# A nanobody against Dinghuibacter 7,8-dihydroneopterin aldolase

The starting design was a 125-residue nanobody that lay with its CDR2 and CDR3 loops across a largely helical face of 7,8-dihydroneopterin aldolase from Dinghuibacter. All structures here were computed, and the effect of each change was inferred from the predicted interface rather than measured.

Target sequence: MTIHLENLRFYGYHGLYVHEQKLGAWFELDVSLEWPDPDRPIRHLHETVNYVAVYDLVKARMALPEELLETLAMEMAHLLKDHFPQLSGVGIRVTKINPPLLNFQGTVAVEYRKSF

Starting nanobody: EVQLVESGGGLVQPGGSLRLSCAASGVTGSVVASGWFRQAPGKGREFVATHKNFISRDRTNYADSVKGRFTISRDNAGNSVYLQMNSLRAEDTAVYYCLFVPLGTNYDESDFMYWGQGTQVTVSS

Structure prediction before any mutation:
Amino acid sequence: MTIHLENLRFYGYHGLYVHEQKLGAWFELDVSLEWPDPDRPIRHLHETVNYVAVYDLVKARMALPEELLETLAMEMAHLLKDHFPQLSGVGIRVTKINPPLLNFQGTVAVEYRKSF
Amino acid sequence: EVQLVESGGGLVQPGGSLRLSCAASGVTGSVVASGWFRQAPGKGREFVATHKNFISRDRTNYADSVKGRFTISRDNAGNSVYLQMNSLRAEDTAVYYCLFVPLGTNYDESDFMYWGQGTQVTVSS
């Protein structure tokens, strides 16, 4: 079973440089969560990974500034596993939209995948 | 219910020191992050410092404007967080808010970020 939370938007202050930490940027987060499927169809909320709780948890981590996007992605993946111990895999993609750098037009993205 | 109580704010001269404390009650589970943000009048809430404990490793991050002057710490139980503020400047004047991020054993939909009510720090001659 895989759940995807896609195109989640957060304004944040992640970055190594002072101007990134002061000005901030828009970030896009893509989350994939894998766990073993049950032997029967899921019928109740407690039988699945609650994607509202997933959203709130990643929102909390995105609110804490981080210098490297690689660190942010790795810590977020482990935070999700710690909260949802049934997960067999986590994928995190963090995209910084229009970094506040002169002459930079585009995005920078980091993707981290971990199997458990 | 989680409750946060900040203390240690006050009036201090430039170059002085203050130690802020924040105590959490009603926390279930591990506190995976705690920290301090501040808000000056007419400005947005600004990051100051965090203490994170992910993957059995403690890490601290600081805003560039406070590096070398401020030190974040927590007690062994993790339910109190402190901010030692040295070499204070006028631009450090703000309301300081503590933040806790508990990782409970409850799988219900809940807010994972808890904020204190704030403590005023004023740096003036």

Residues are numbered sequentially along each chain, with no antibody scheme. In CDR2, Lys52 formed a salt bridge with target Glu66, and Arg59 with target Glu66 and Glu75, although both sat near the target's positively charged Arg61. Binder Phe54 and Ile55 covered the adjoining helix surface. In CDR3, Leu103, Tyr107, Phe112 and Met113 supplied mostly nonpolar contacts.

The framework also took part. Its Phe47 rested on target Pro65, Asn61 hydrogen-bonded to that proline's backbone, Asp64 met target Val18, and Lys67 paired with target Glu67. Each design was made from and compared with the baseline, meaning the best design up to that point.

## CDR2 and the surface around target Glu75

T50K/I55R, both in CDR2, was predicted to destabilize the complex severely. In the baseline, Thr50 had grazed target Leu64 and Ile55 had lain against target His78. The variant could not be placed reliably, so its contacts were unknown. Extra positive charge may have been hard to accommodate in a loop that already held Lys52 and Arg59 near target Arg61.

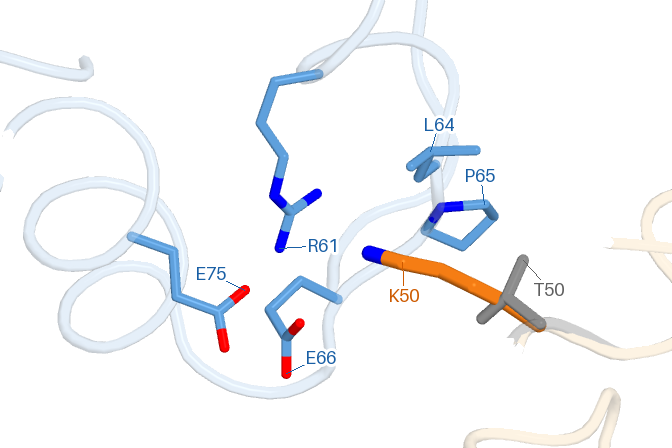
T50K is overlaid on the baseline pose near target Arg61, Leu64 and Glu66, with the old side chain gray, the new one orange and target residues blue. Throughout, dashed lines are the polar contacts of just the one model drawn; the discussion ignores those that don't recur across predictions.

R59G/G104N brought a large predicted loss, with no dependable binding pose. Glycine at binder position 59 removed the charged group that had bridged target Glu66 and Glu75. In CDR3, asparagine added a side chain where Gly104 had just reached target His83. Losing the salt bridges was a plausible cause, though the two substitutions were not separated.

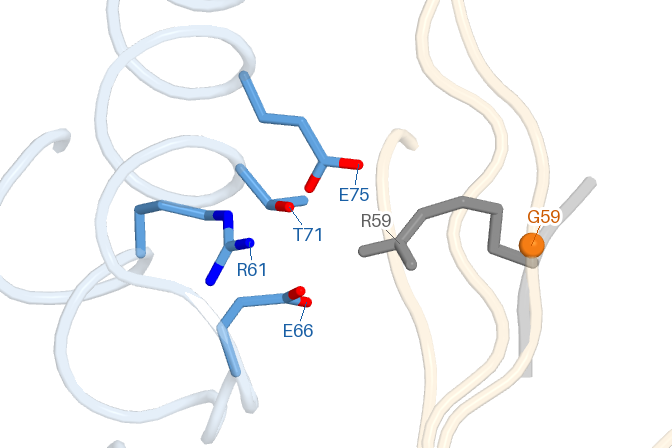
R59G is shown with target Arg61, Glu66, Thr71 and Glu75.

For I55T/N106D, the predicted effect was strongly negative, and the pose was again uncertain. Threonine offered less nonpolar surface than Ile55 had presented to target His78, while aspartate put a charge where CDR3 Asn106 had skimmed target His83. Either could have contributed.

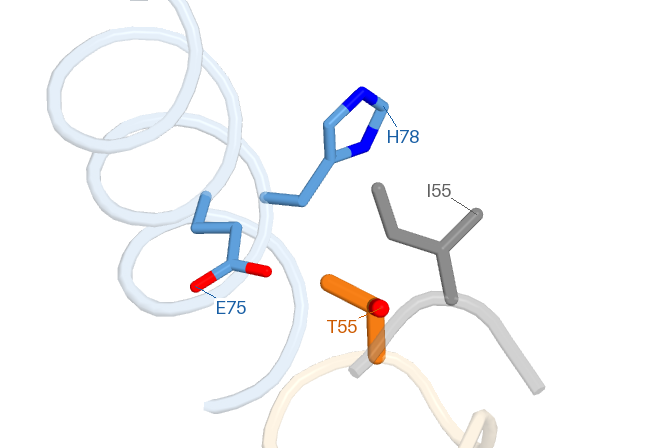
I55T is shown beside target Glu75 and His78.

## The loops across the target's helices

A large predicted loss followed L99M/F112M in CDR3. Leu99 had made only marginal contact with target Leu64, but Phe112 had nestled among target Ala53, Asp56, Leu57 and His83. No trustworthy pose emerged for the variant. Methionine is hydrophobic but flexible, and may have been a poor replacement for a flat, rigid ring lying between helices.

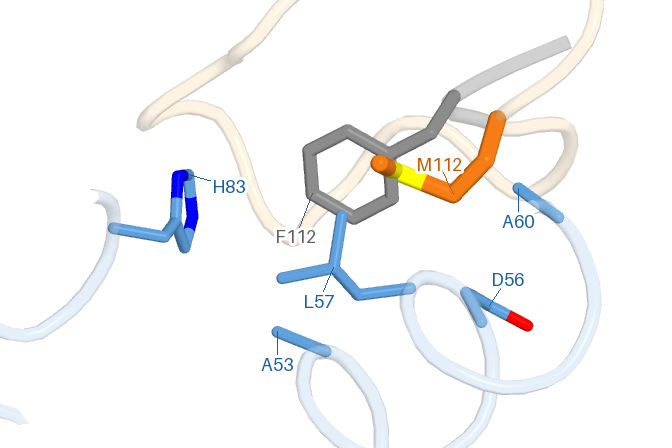
F112M is overlaid on the baseline pose among target Ala53, Asp56, Leu57, Ala60 and His83.

F54E/R59Y/Y107P was predicted to destabilize the complex greatly, leaving its arrangement unresolved. Binder Phe54 had covered target Arg61, Glu75 and Leu79, so glutamate there would have brought negative charge toward Glu75 just as Arg59's compensating charge was removed. In CDR3, proline replaced the ring that had rested on target Pro65's more distant counterpart, target Pro85, and constrained the backbone.

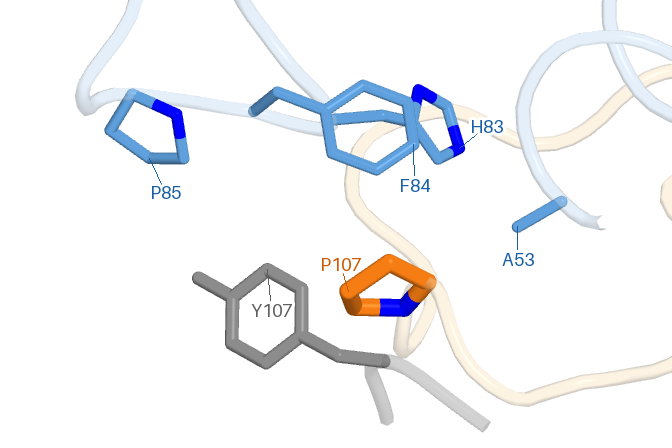
Y107P is shown with target Ala53, His83, Phe84 and Pro85.

The predicted effect of E109N/S110K was strongly negative. These CDR3 positions had been peripheral, with Glu109 brushing target Ala53 and Ser110 brushing target Asp56. The substitutions made the loop more positive and yielded no reliable pose, but such light contacts did not explain so large a loss.

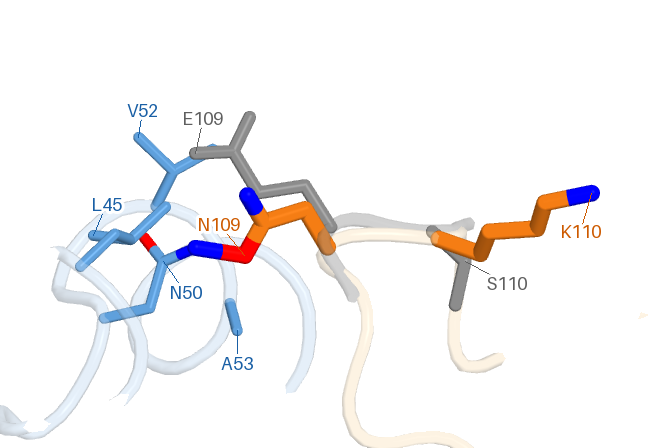
E109N/S110K is shown near target Leu45, Asn50, Val52 and Ala53.

L103N/F112P also gave a large predicted loss, and the binder could not be positioned with confidence. Asparagine put a polar amide where Leu103 had met target Leu79. Proline removed the Phe112 ring from the patch around target Leu57, so both substitutions probably eroded the hydrophobic face of CDR3. The starting design remained the baseline.

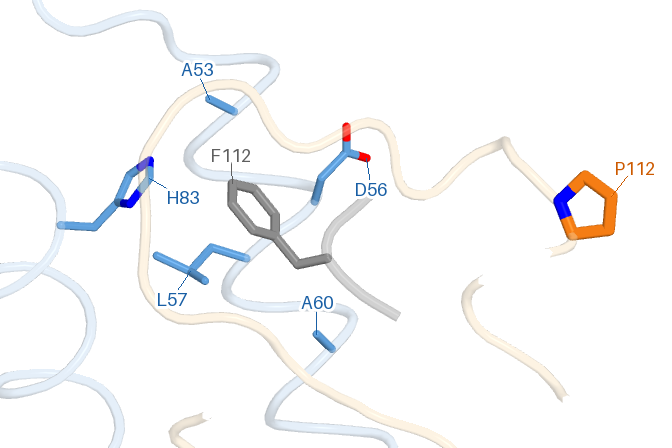
F112P is overlaid on the baseline pose with target Ala53, Asp56, Leu57, Ala60 and His83.

V101L/D111Q was predicted to stabilize the complex substantially and became the baseline. In CDR3, Val101 had lightly touched target Ala60, and the longer leucine also just reached target Leu64. Neither aspartate nor glutamine at binder position 111 made a persistent contact.

Elsewhere, binder Leu99 and Met113 closed onto target Leu64, and Lys52 gained a salt bridge with target Glu75, while Tyr107 left target Pro85. The gain may have come from a better seating of the loops, since the substituted side chains themselves touched so little. Neither substitution could be credited alone.

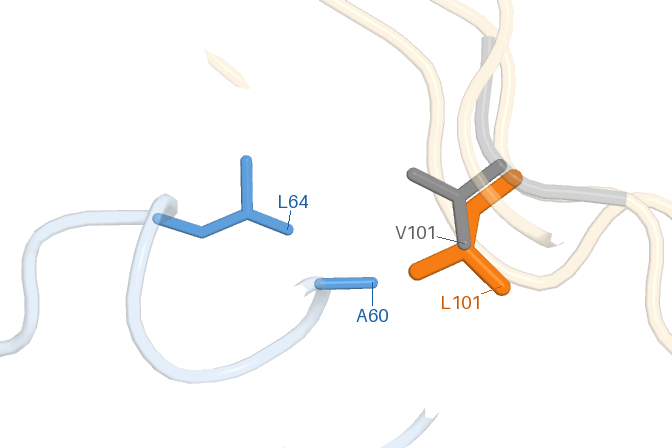
V101L is shown beside target Ala60 and Leu64.

## CDR3 and the rim of the interface

L99I/S110R left predicted stability essentially unchanged and was not kept. Where Ser110 had only grazed target Asp56, arginine formed a salt bridge with it and lay along target Val52. Ile99 had less contact with target Leu64 than leucine had, and framework Phe37 moved in against that residue. Binder Leu103 shifted from target Leu79 to Asp82. The new contacts may simply have offset those given up.

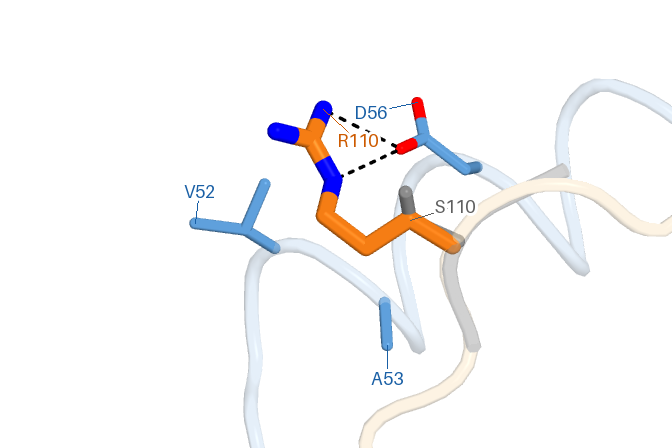
S110R is shown with target Val52, Ala53 and Asp56.

I55R/Y107E/F112H produced a large predicted loss. Arg55 kept isoleucine's contact with target His78, and Glu107, like the tyrosine before it, made only glancing contacts around target Asn50 and Gln86. His112 held target Asp56 and Leu57 but lost Ala53 and His83. Binder Lys52 also lost its salt bridge to target Glu75, and Leu103 slid from target Leu79 to Asp82. The smaller, more polar ring at 112 was one likely contributor.

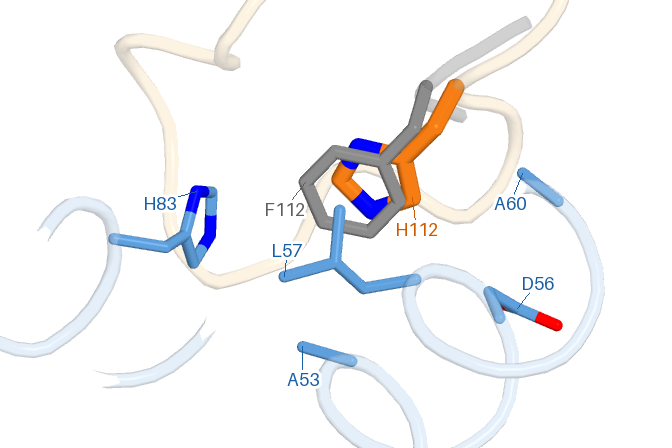
F112H is shown among target Ala53, Asp56, Leu57, Ala60 and His83.

For L99V/Y107Q, the predicted effect was positive, and both substitutions were carried forward. Unlike the loosely engaged tyrosine, Gln107 lay against target Phe84 and hydrogen-bonded to target Gln86. Its neighbor Asp108 gained a hydrogen bond to target Asn50. The shorter Val99 withdrew from target Leu64, which framework Phe37 now contacted. A flexible, neutral amide appeared to suit the target's loop at this rim, although its contribution was not isolated.

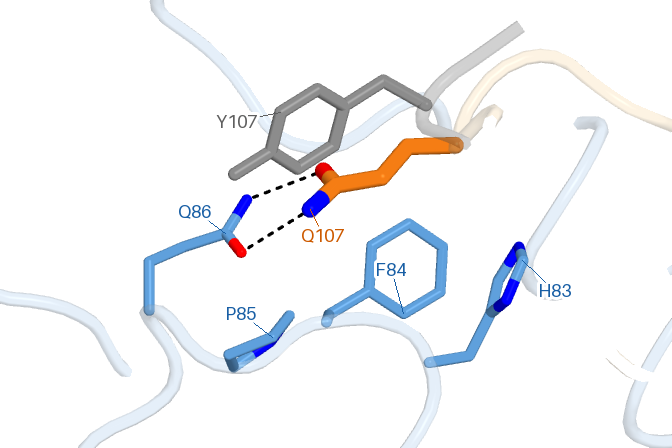
Y107Q is shown with target His83, Phe84, Pro85 and Gln86.

S110T/F112H was predicted to destabilize the complex relative to this new baseline. Thr110 preserved the contact that serine now made with target Asp56. His112, however, gave up the phenylalanine's whole patch and merely skimmed target Ala60. Binder Gln111 moved against target His83, and Asp108 lost its hydrogen bond to target Asn50. The contacts pointed to the ring substitution as the likelier cause.

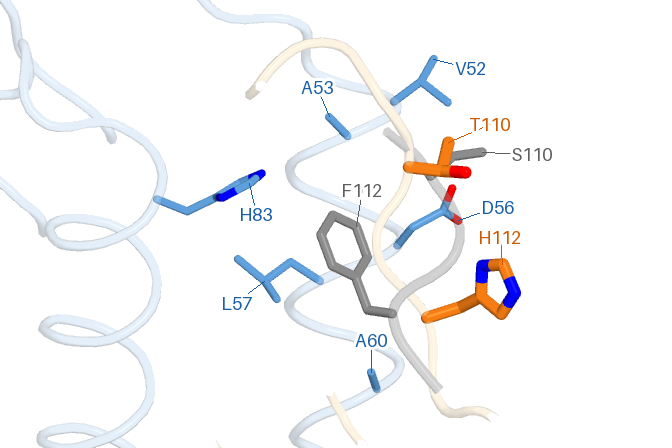
S110T/F112H is shown with target Val52, Ala53, Asp56, Leu57, Ala60 and His83.

V32S/S110R resulted in a predicted loss. In CDR1, Ser32 stayed at the fringe of target Leu79, as valine had. Arg110 again reached target Val52 and formed a salt bridge with target Asp56. Other contacts fell away: binder Phe54 with target Arg61, Leu103 with target Leu79, and the Gln107 hydrogen bond to target Gln86. Salt bridges at a rim compete with water, and this one apparently could not make up for those losses.

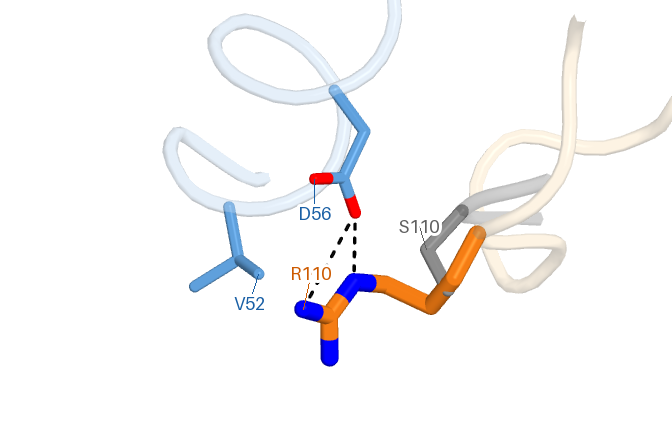
S110R is shown beside target Val52 and Asp56.

With A33M/N106S/Q107L, the predicted effect was strongly negative. In CDR1, Met33 pressed against target Arg61 and Leu64, where alanine had scarcely reached Leu64. In CDR3, Ser106 lost asparagine's light touch on target His83, and Leu107 kept neither of glutamine's contacts with target Phe84 and Gln86. The Asp108 hydrogen bond to target Asn50 disappeared too. A leucine side chain cannot hydrogen-bond, and release of this rim may have outweighed the added packing.

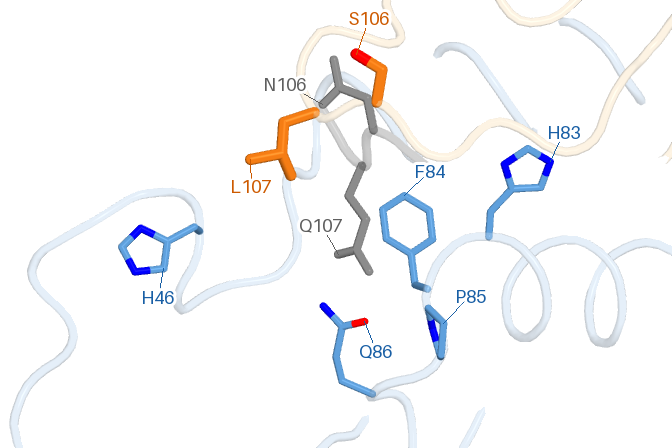
N106S/Q107L is shown with target His46, His83, Phe84, Pro85 and Gln86.

## The CDR2 and CDR3 flanks

I55F/S110D was predicted to be roughly neutral, so the baseline stood. Phe55 extended isoleucine's contact with target His78 to Met74 and Glu75. Asp110, replacing a serine that had rested on target Asp56, placed like charges together, and Asp108 lost its hydrogen bond to target Asn50. Broader packing on one flank may have balanced repulsion on the other.

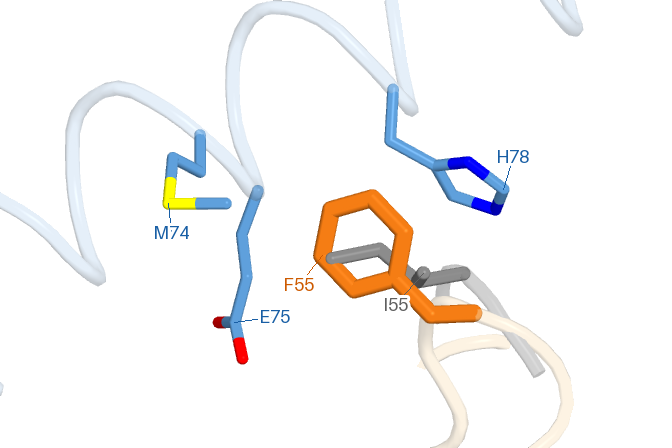
I55F is shown against target Met74, Glu75 and His78.

R59H/L101R/Q107N was predicted to destabilize the complex sharply, and no credible pose was obtained. Histidine, shorter and mostly uncharged, was unlikely to reproduce the Arg59 salt bridges with target Glu66 and Glu75. Arg101 introduced charge where leucine had rested on target Ala60, and Asn107 shortened the side chain that had reached target Gln86. Any of these could have mattered.

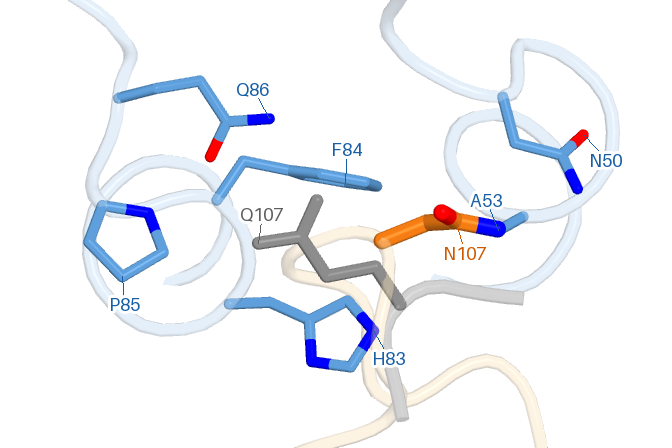
Q107N is overlaid on the baseline pose near target Asn50, His83, Phe84 and Gln86.

F54I/G104P/D108N gave a predicted gain and became the baseline. Ile54 retained phenylalanine's contacts with target Glu75 and Leu79 but not Arg61, while binder Lys52 settled against target Arg61 and Glu75. Pro104 made a backbone hydrogen bond to target His83, which glycine had only brushed. Asn108 kept the hydrogen bond to target Asn50 and added contact with target Leu45, and binder Val32 closed onto target Leu79. Proline may have steadied CDR3, and a neutral amide may have sat more easily beside leucine, but the gain belonged to the substitutions as a set.

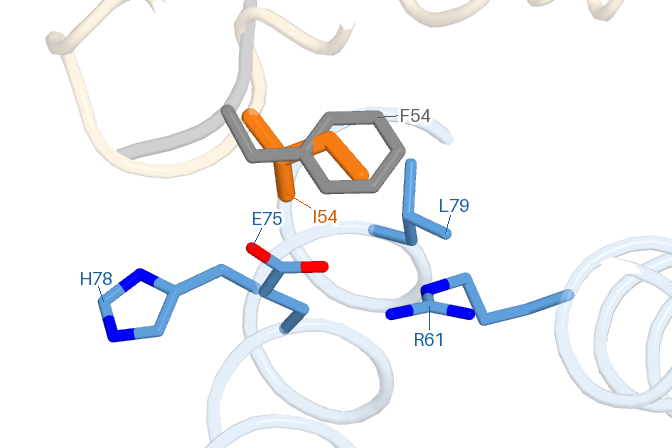
F54I is shown with target Arg61, Glu75, His78 and Leu79.

## The whole interface

The best design overall carried F54I/L99V/V101L/G104P/Y107Q/D108N/D111Q. It had a confidently modelled interface and showed a large predicted gain over the starting design.

Final nanobody: EVQLVESGGGLVQPGGSLRLSCAASGVTGSVVASGWFRQAPGKGREFVATHKNIISRDRTNYADSVKGRFTISRDNAGNSVYLQMNSLRAEDTAVYYCVFLPLPTNQNESQFMYWGQGTQVTVSS

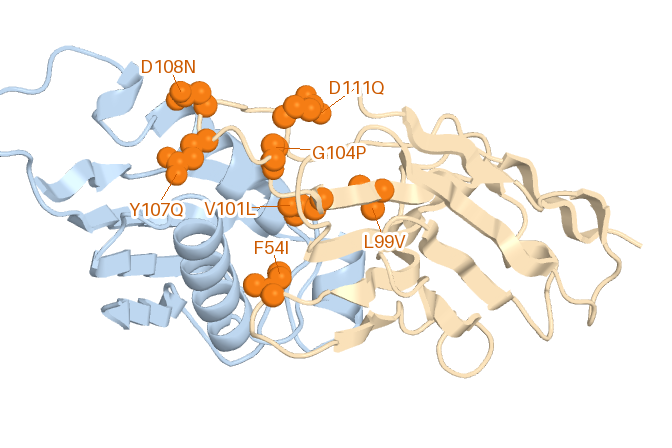
The final complex is shown with the target pale blue, the binder pale orange and the side chains that differ from the start as orange spheres.

The predictions favored a binder with positive side chains at CDR2 positions 52 and 59, facing target Glu66 and Glu75, and hydrophobic ones at 54 and 55 along the adjoining helix. Position 54 did not need to be aromatic. In CDR3, they favored leucines at 101 and 103 and phenylalanine at 112, covering the surface around target Leu57, Ala60, Leu79 and His83. Binder Met113 and framework Phe37 and Phe47 covered target Leu64 and Pro65, though these were never varied. Toward the rim, the favored combination was proline at 104 with neutral amides at 107 and 108, hydrogen-bonding to target His83, Gln86 and Asn50, respectively.

The predictions argued against replacing binder Arg59 or Phe112, since every design that did so lost ground. Designs with polar or charged side chains at binder positions 54, 55, 101 or 103 also fared poorly, and those that added a salt bridge from 110 to target Asp56 showed no net gain. Because substitutions always came in groups, these preferences remained inferences. Overall, the predictions favored keeping the charged CDR2 anchor and the hydrophobic CDR3 face intact while refining the fit around them.